# Interface edits in a minibinder against a DUF3562 domain-containing protein

The target was a DUF3562 domain-containing protein from Micrococcales, possibly a single domain of it.

Target sequence: MSLEEELKAVAKVVDRLAERFPHIPRASIERAVLDEHTALDGSPIRDFVPVLVERGARGRLRGHAASGDA

Starting binder sequence: SRVLRLLRKLVKEFEESQPDVAALVDSFIDWWTMLENGENDAPDNVFTREEILKTMRKGLKMLSKFSPIAKEAYEAFLEEAPQ

Computed backbone of the complex, before any changes:
Amino acid sequence: MSLEEELKAVAKVVDRLAERFPHIPRASIERAVLDEHTALDGSPIRDFVPVLVERGARGRLRGHAASGDA
Amino acid sequence: SRVLRLLRKLVKEFEESQPDVAALVDSFIDWWTMLENGENDAPDNVFTREEILKTMRKGLKMLSKFSPIAKEAYEAFLEEAPQ
Repeated sequence: MSLEEELKAVAKVVDRLAERFPHIPRASIERAVLDEHTALDGSPIRDFVPVLVERGARGRLRGHAASGDA
Repeated sequence: SRVLRLLRKLVKEFEESQPDVAALVDSFIDWWTMLENGENDAPDNVFTREEILKTMRKGLKMLSKFSPIAKEAYEAFLEEAPQ
């Protein structure tokens, strides 16, 4: 997977998470996705980075809703 | 199911040595559990059925080169997954 394809897939993750968490500001979703993506810079399994980003960001967003957003 | 048993063994195999791989296999467990329950539109799921099956096939094929457990999981996946 090229870097261009990877970034496009990560952008789709943002859109899909915004759909699942319509009560969370898009900027917060974008920040969670960016932080998870940055944390995976060293990962050798690049083809699966969007899957891991989605999982990590979704976990953050659930925590965000529980701890700060209510 | 045989797929889930093998995937859980894979998590144990990689959880200490390669956490990224273990996290990927954890995603496969969640997805397969969803598919077995017939939940095509689970609330947390952001991926289509086609994307899930393609990603699982690709990931298990890759891991099968390094792990006999992953090879068994890949074979079980191919037998049970829709083609």

All structures and outcomes described here were predicted by computation, and none was tested in the laboratory.

## Round 1

Carrying A23P + D44P + E51W, the binder was predicted to attach far less firmly than the starting design, which remained the parent sequence. In the parent, loop residue D44 lay against target R58 and formed a salt bridge with target R62. E51, in helix 3, paired with target R16, while A23, in helix 2, only grazed target L52 and R55. The variant could not be placed reliably. Losing two acids that faced arginines may have contributed, as may putting proline into a helix.

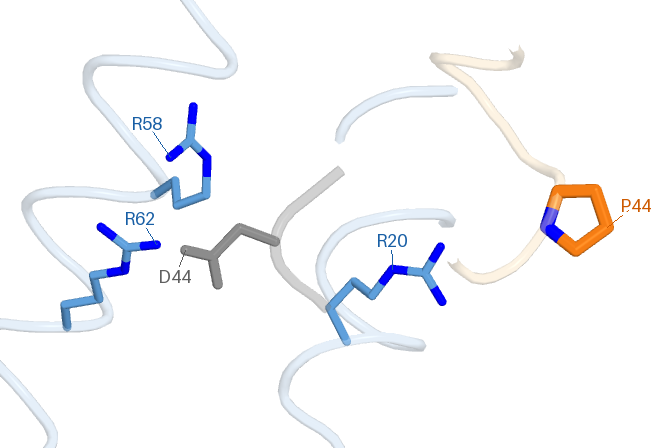
D44P laid onto the parent's pose, with the old side chain in gray, the new one in orange and target R20, R58 and R62 in blue. Throughout, dashed lines are the polar contacts of just the one model drawn; only those that persist from model to model count as bonds in the text.

## Round 2

In the mutant D26G + E51W, predicted binding was greatly diminished. Binder position 26 brushed target R55 both before and after, whereas W51 exchanged the salt bridge to target R16 for contact with target V51. Elsewhere, binder D20 lost its hydrogen bond to target S43 and its contact with target I45, and binder D44 no longer rested on target R58. The missing charge pair was a plausible cause, although glycine could also have loosened helix 2.

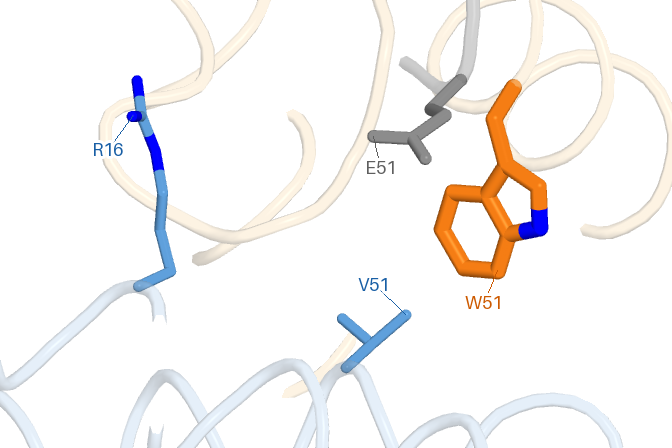
E51W with target R16 and V51.

## Round 3

As for T55E + K58F, modelled binding suffered severely. Both original helix 3 residues had rested against target F48, and K58 had also formed a salt bridge with target D47. No dependable pose emerged. Removing a positive charge and adding a negative one probably suited this acidic and aromatic patch poorly.

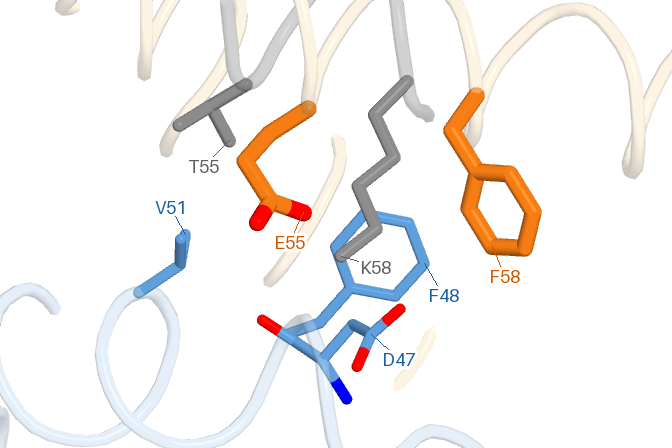
T55E + K58F with target D47, F48 and V51.

## Round 4

With D26E + V46F + E51T, the binder was expected to hold the target far more weakly. In the parent's loop, V46 had made a backbone hydrogen bond to target R16 and nestled against target R16 and E54. F46 lay against target R16 and E19 without that bond, T51 lost the salt bridge to target R16, and binder N45 lost its backbone hydrogen bond to target R20. New salt bridges, from E26 to target R55 and from D44 to target R20, evidently did not compensate.

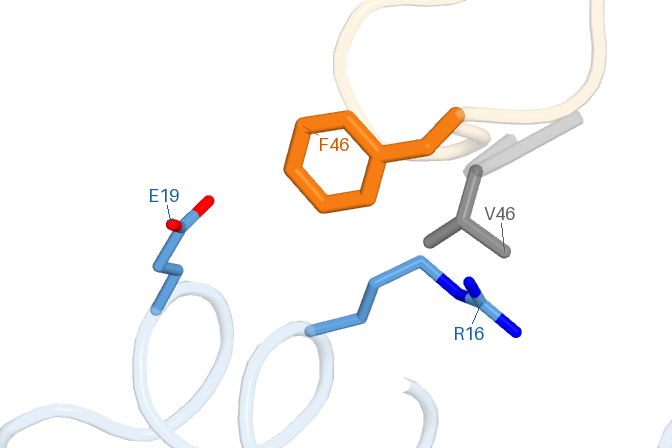
V46F with target R16 and E19, the parent laid onto the new pose.

## Round 5

The mutant W31Y + V46F showed sharply diminished computed binding. W31, in helix 2, had covered target V51, and V46 had fitted against target R16 and E54. The variant had no credible placement, so a smaller ring at 31 and crowding at 46 remained only possible explanations.

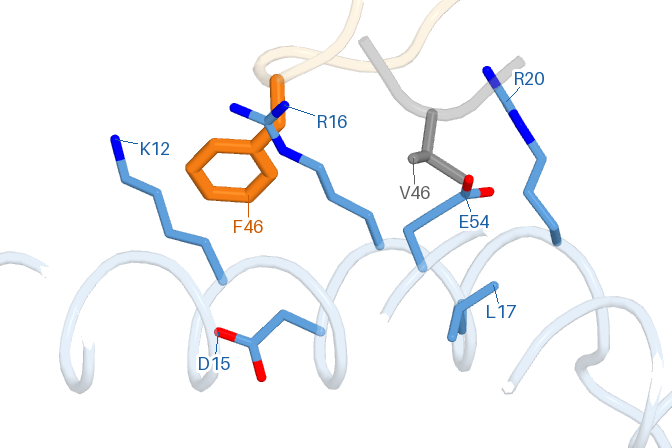
V46F laid onto the parent's pose, among target residues including R16, L17, R20 and E54.

## Round 6

In the case of D26S + D44S, predicted binding was essentially unaffected, and the parent sequence was kept. S26 skimmed target R55 as the aspartate had. S44 gave up the salt bridge to target R62 and made only glancing contact with target R20 and R58, which suggested that the charge at 44 was dispensable in this setting.

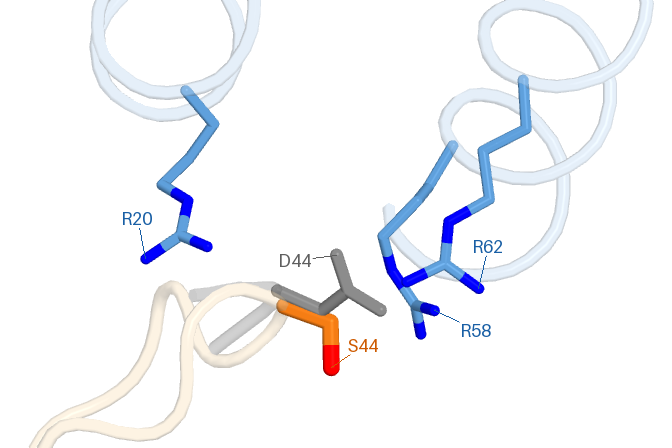
D44S with target R20, R58 and R62.

## Round 7

Bearing D20V + E51D, the binder was predicted to attach much less firmly. D20, in helix 2, had hydrogen-bonded to target S43 and leaned on target I45, while E51 had paired with target R16. The variant's position was uncertain. A valine side chain cannot form hydrogen bonds, and aspartate may have been too short to reach the arginine, but neither effect was isolated.

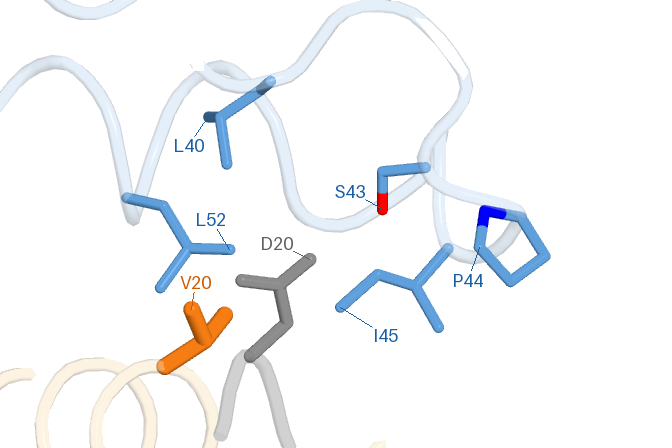
D20V with target L40, S43, P44, I45 and L52.

## Round 8

For the mutant L24Y + A42Q, modelled binding fell steeply. Y24, in helix 2, retained the leucine's contacts with target F48 and V51, and loop position 42 made no lasting contact in either form. However, binder D20 lost its contacts with target S43 and I45, and binder T55 parted from target F48, although binder D26 gained a salt bridge to target R55. The larger tyrosine may have displaced its neighbours from this hydrophobic patch.

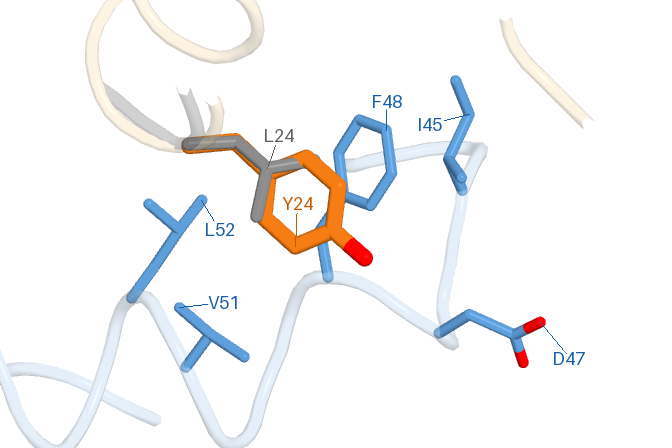
L24Y with target I45, D47, F48, V51 and L52.

## Round 9

With regard to L24F + S27T + K58F, computed binding suffered heavily. In the parent, L24 had met target F48 and V51, S27 had grazed target V51 and R55, and K58 had engaged target D47 and F48. No reliable complex was obtained. Two new rings around target F48 may have been more than the site could accommodate.

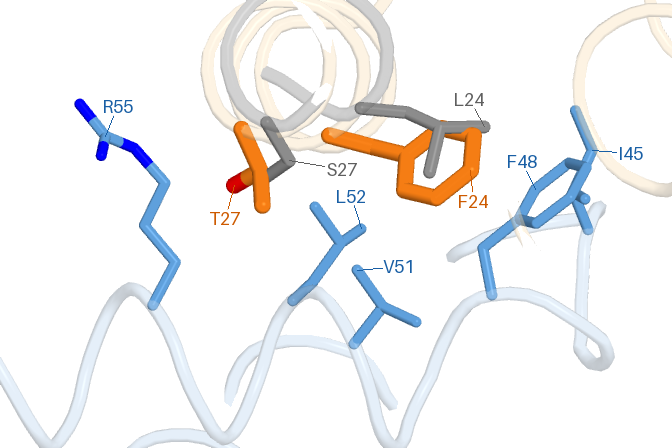
L24F + S27T with target I45, F48, V51, L52 and R55.

## Round 10

Carrying L24Q + D30Q, the binder was expected to attach far more loosely. The edits put a polar amide where leucine had covered target F48 and V51, and removed the helix 2 charge that had paired with target R55. Either could have mattered, and the variant gave no trustworthy pose to distinguish them.

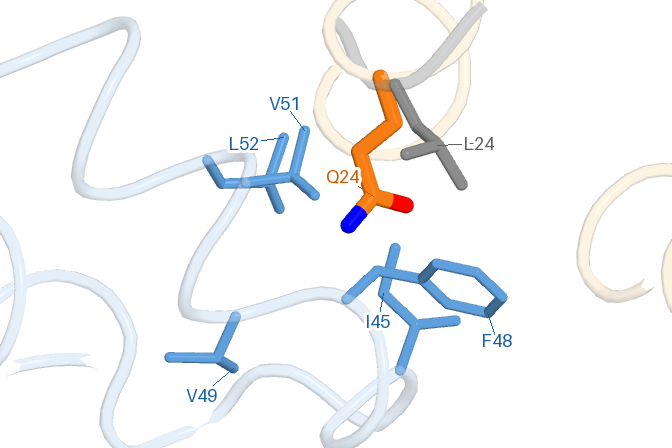
L24Q laid onto the parent's pose, with target I45, F48, V49, V51 and L52.

## Round 11

In the mutant D44Y + V46R, predicted binding was greatly reduced. D44 had engaged target R58 and R62, and V46 had sat against target R16 and E54. The variant could not be positioned with confidence. A bulkier, more positive loop was probably a poor match for this arginine-rich surface.

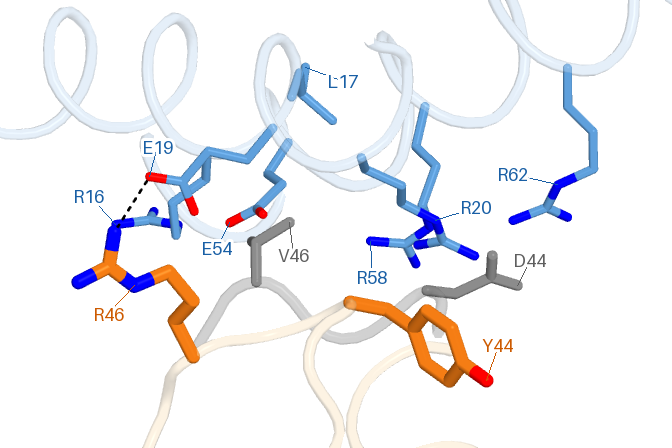
D44Y + V46R among target residues including R16, R20, E54, R58 and R62.

## Round 12

As for S27V + P43E, modelled binding improved, and the variant became the parent sequence. Where serine had only skimmed target V51 and R55, V27 packed against both, plausibly extending the hydrophobic face of helix 2. In the loop, E43 made a backbone hydrogen bond to target R20, which proline had scarcely reached. The gain could not be assigned to either edit alone.

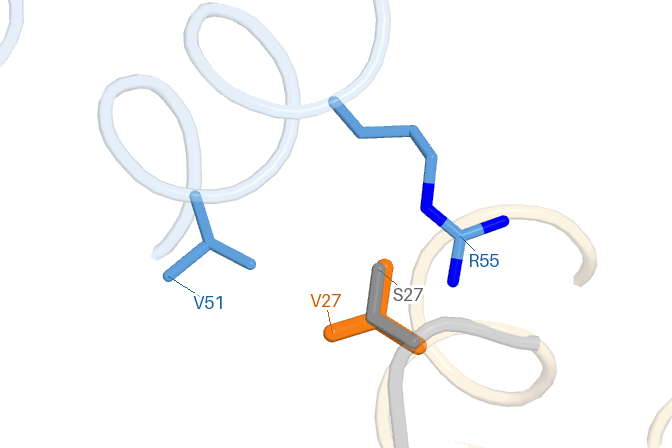
S27V with target V51 and R55.

## Round 13

With K58L + M62K, the binder was predicted to attach about as firmly as the parent sequence, which was retained. K58 had rested on target F48 in this parent, but L58 hardly reached it. Further along helix 3, K62 traded methionine's contacts with target I45 and F48 for a salt bridge to target D47. The new charge pair may have offset the lost packing.

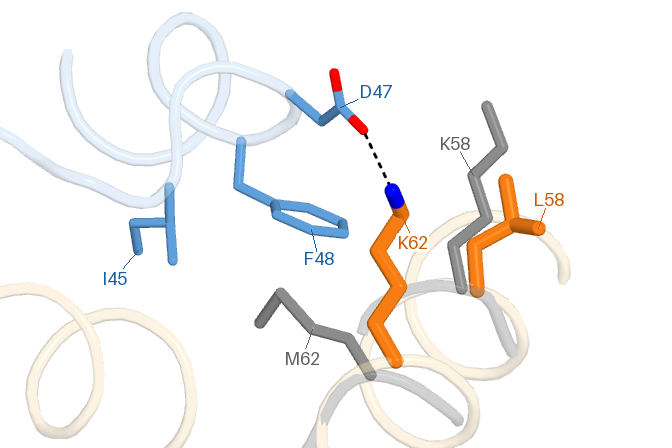
K58L + M62K with target I45, D47 and F48.

## Round 14

The mutant E15R + F66H showed enhanced computed binding and became the parent sequence. Neither position 15, in helix 1, nor position 66, in helix 3, touched the target consistently before or after. The contacts therefore did not explain the gain.

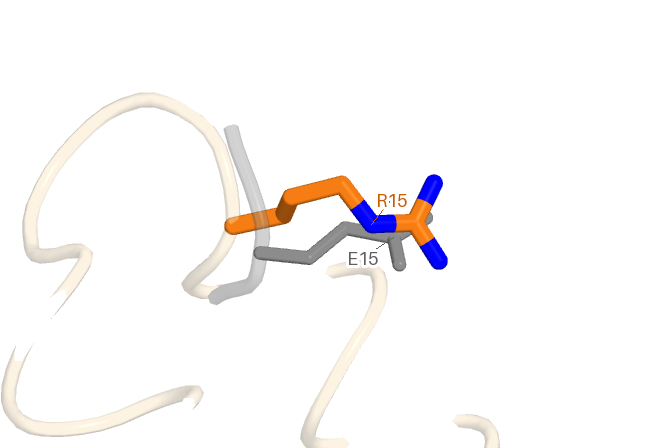
E15R, with no target residue close enough to be drawn.

## Round 15

In the case of V27D + V46Y, predicted binding suffered severely. V27 had lain against target V51 and R55, while V46 had contacted target R16 and E54 and hydrogen-bonded to the former. No convincing pose was found. A charge beside target V51 and a large ring in the loop were both plausible liabilities.

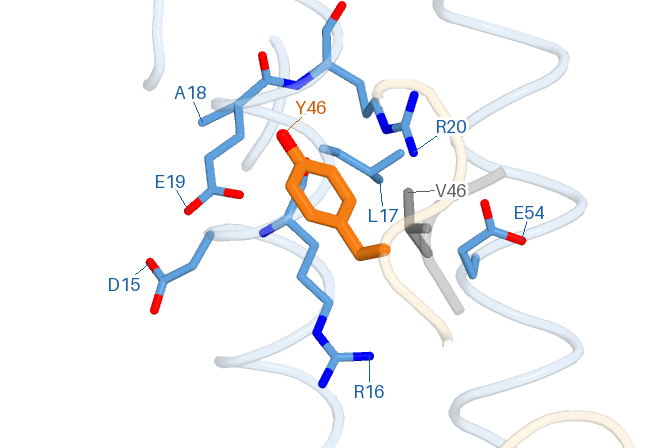
V46Y laid onto the parent's pose, among target residues including R16, L17, R20 and E54.

## Round 16

Bearing A23V + V46Y, the binder was expected to attach less firmly. V23 and binder L24 both gained packing against target L52, and Y46 preserved the valine's contacts with target R16 and E54. Nearby, however, the binder lost the packing of D44 on target R58, the backbone hydrogen bond from N45 to target R20 and the salt bridge from E51 to target R16. The tyrosine may thus have fitted at its neighbours' expense.

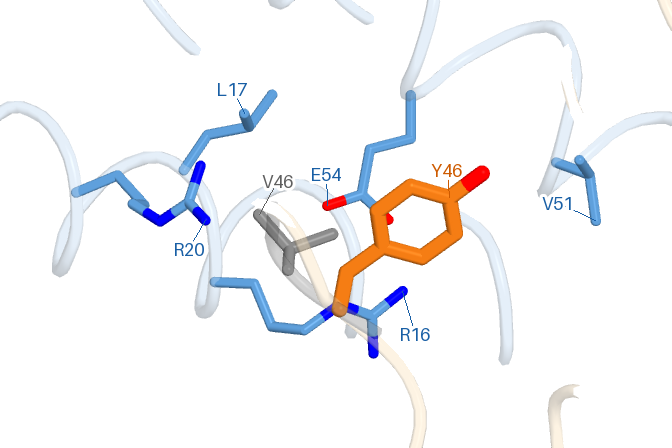
V46Y with target R16, L17, R20, V51 and E54.

## Round 17

For the mutant E43G + I52M + K54Y, modelled binding was enhanced, and all three edits entered the parent sequence. G43 gave up the backbone hydrogen bond to target R20, while binder V46 gained one to target E54. Positions 52 and 54 of binder helix 3 made no persistent target contact in either form. Glycine may have let the loop settle more favorably, although its contribution was not isolated.

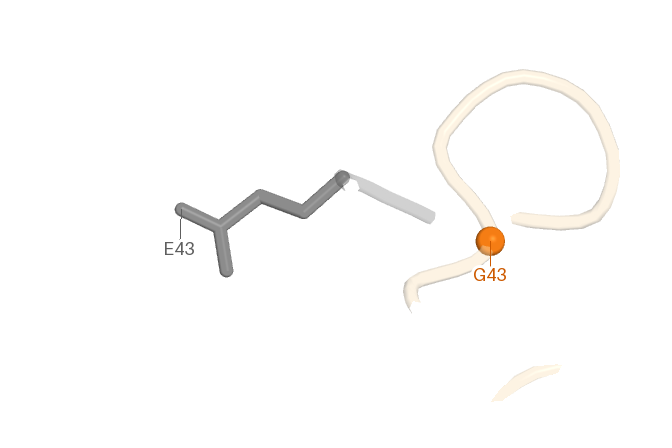
E43G, the parent laid onto the new pose, with no target residue near enough to be drawn.

## Round 18

With regard to D44S + N45D + F47S, predicted binding suffered greatly, and the parent sequence was kept. In the parent, D44 had formed salt bridges with target R58 and R62 and a backbone hydrogen bond to the former. N45 had made a backbone hydrogen bond to target R20, and F47 had lain against target V51 and E54. None of the replacements held a steady contact, and binder V46 lost its packing on target R16 and L17 and its hydrogen bond to target E54. Because D44S had been tolerated in round 6, N45D and F47S were the likelier causes, though the parent had since changed.

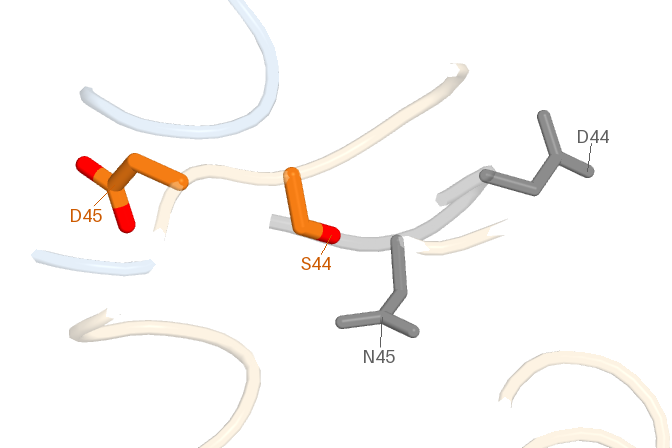
D44S + N45D, the parent laid onto the new pose, with no target residue close enough to be drawn.

## The final design and the target's preferences

The best design came from round 17 and carried E15R + S27V + P43G + I52M + K54Y + F66H, position 43 having passed through glutamate. It was predicted to bind far better than the starting design, and its interface was modelled with confidence.

Final binder sequence: SRVLRLLRKLVKEFRESQPDVAALVDVFIDWWTMLENGENDAGDNVFTREEMLYTMRKGLKMLSKHSPIAKEAYEAFLEEAPQ

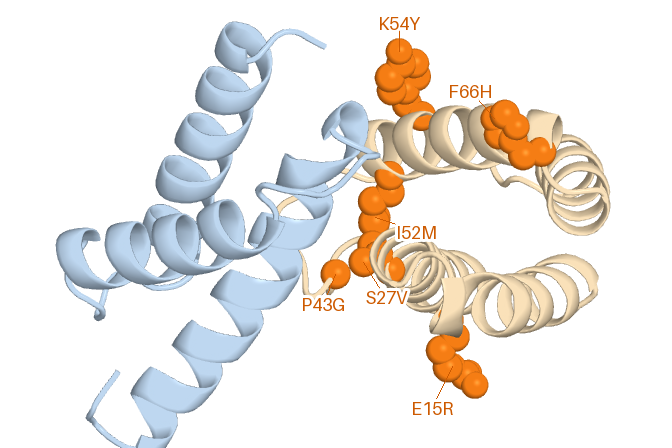
The final complex, with the target in pale blue, the binder in pale orange and the side chains that differ from the start as orange spheres.

The predictions favored a largely hydrophobic binder face over target I45, F48 and V51, supplied by V21, L24, V27 and W31 of helix 2 and by T55 and M62 of helix 3. Polar partners surrounded it: D20 for target S43, D30 for target R55, E51 for target R16 and K58 for target D47. In the binder loop, V46 fitted against target R16, L17 and E54, F47 covered target V51 and E54, and residues 44 to 46 made backbone hydrogen bonds.

Since edits always came in groups, preferences at single positions remained inferences. The predictions favored leucine at binder position 24, valine at 27 and 46, and glutamate at 51, with the aromatic residues at 31 and 47 left in place. They allowed serine at 26 and 44, and a lysine moved from 58 to 62. They disfavored every variant with an aromatic or polar residue at 24, a bulky one at 46, phenylalanine at 58 or a replacement for E51, as well as those that removed the aspartate at 20 or 30 or introduced one at 27.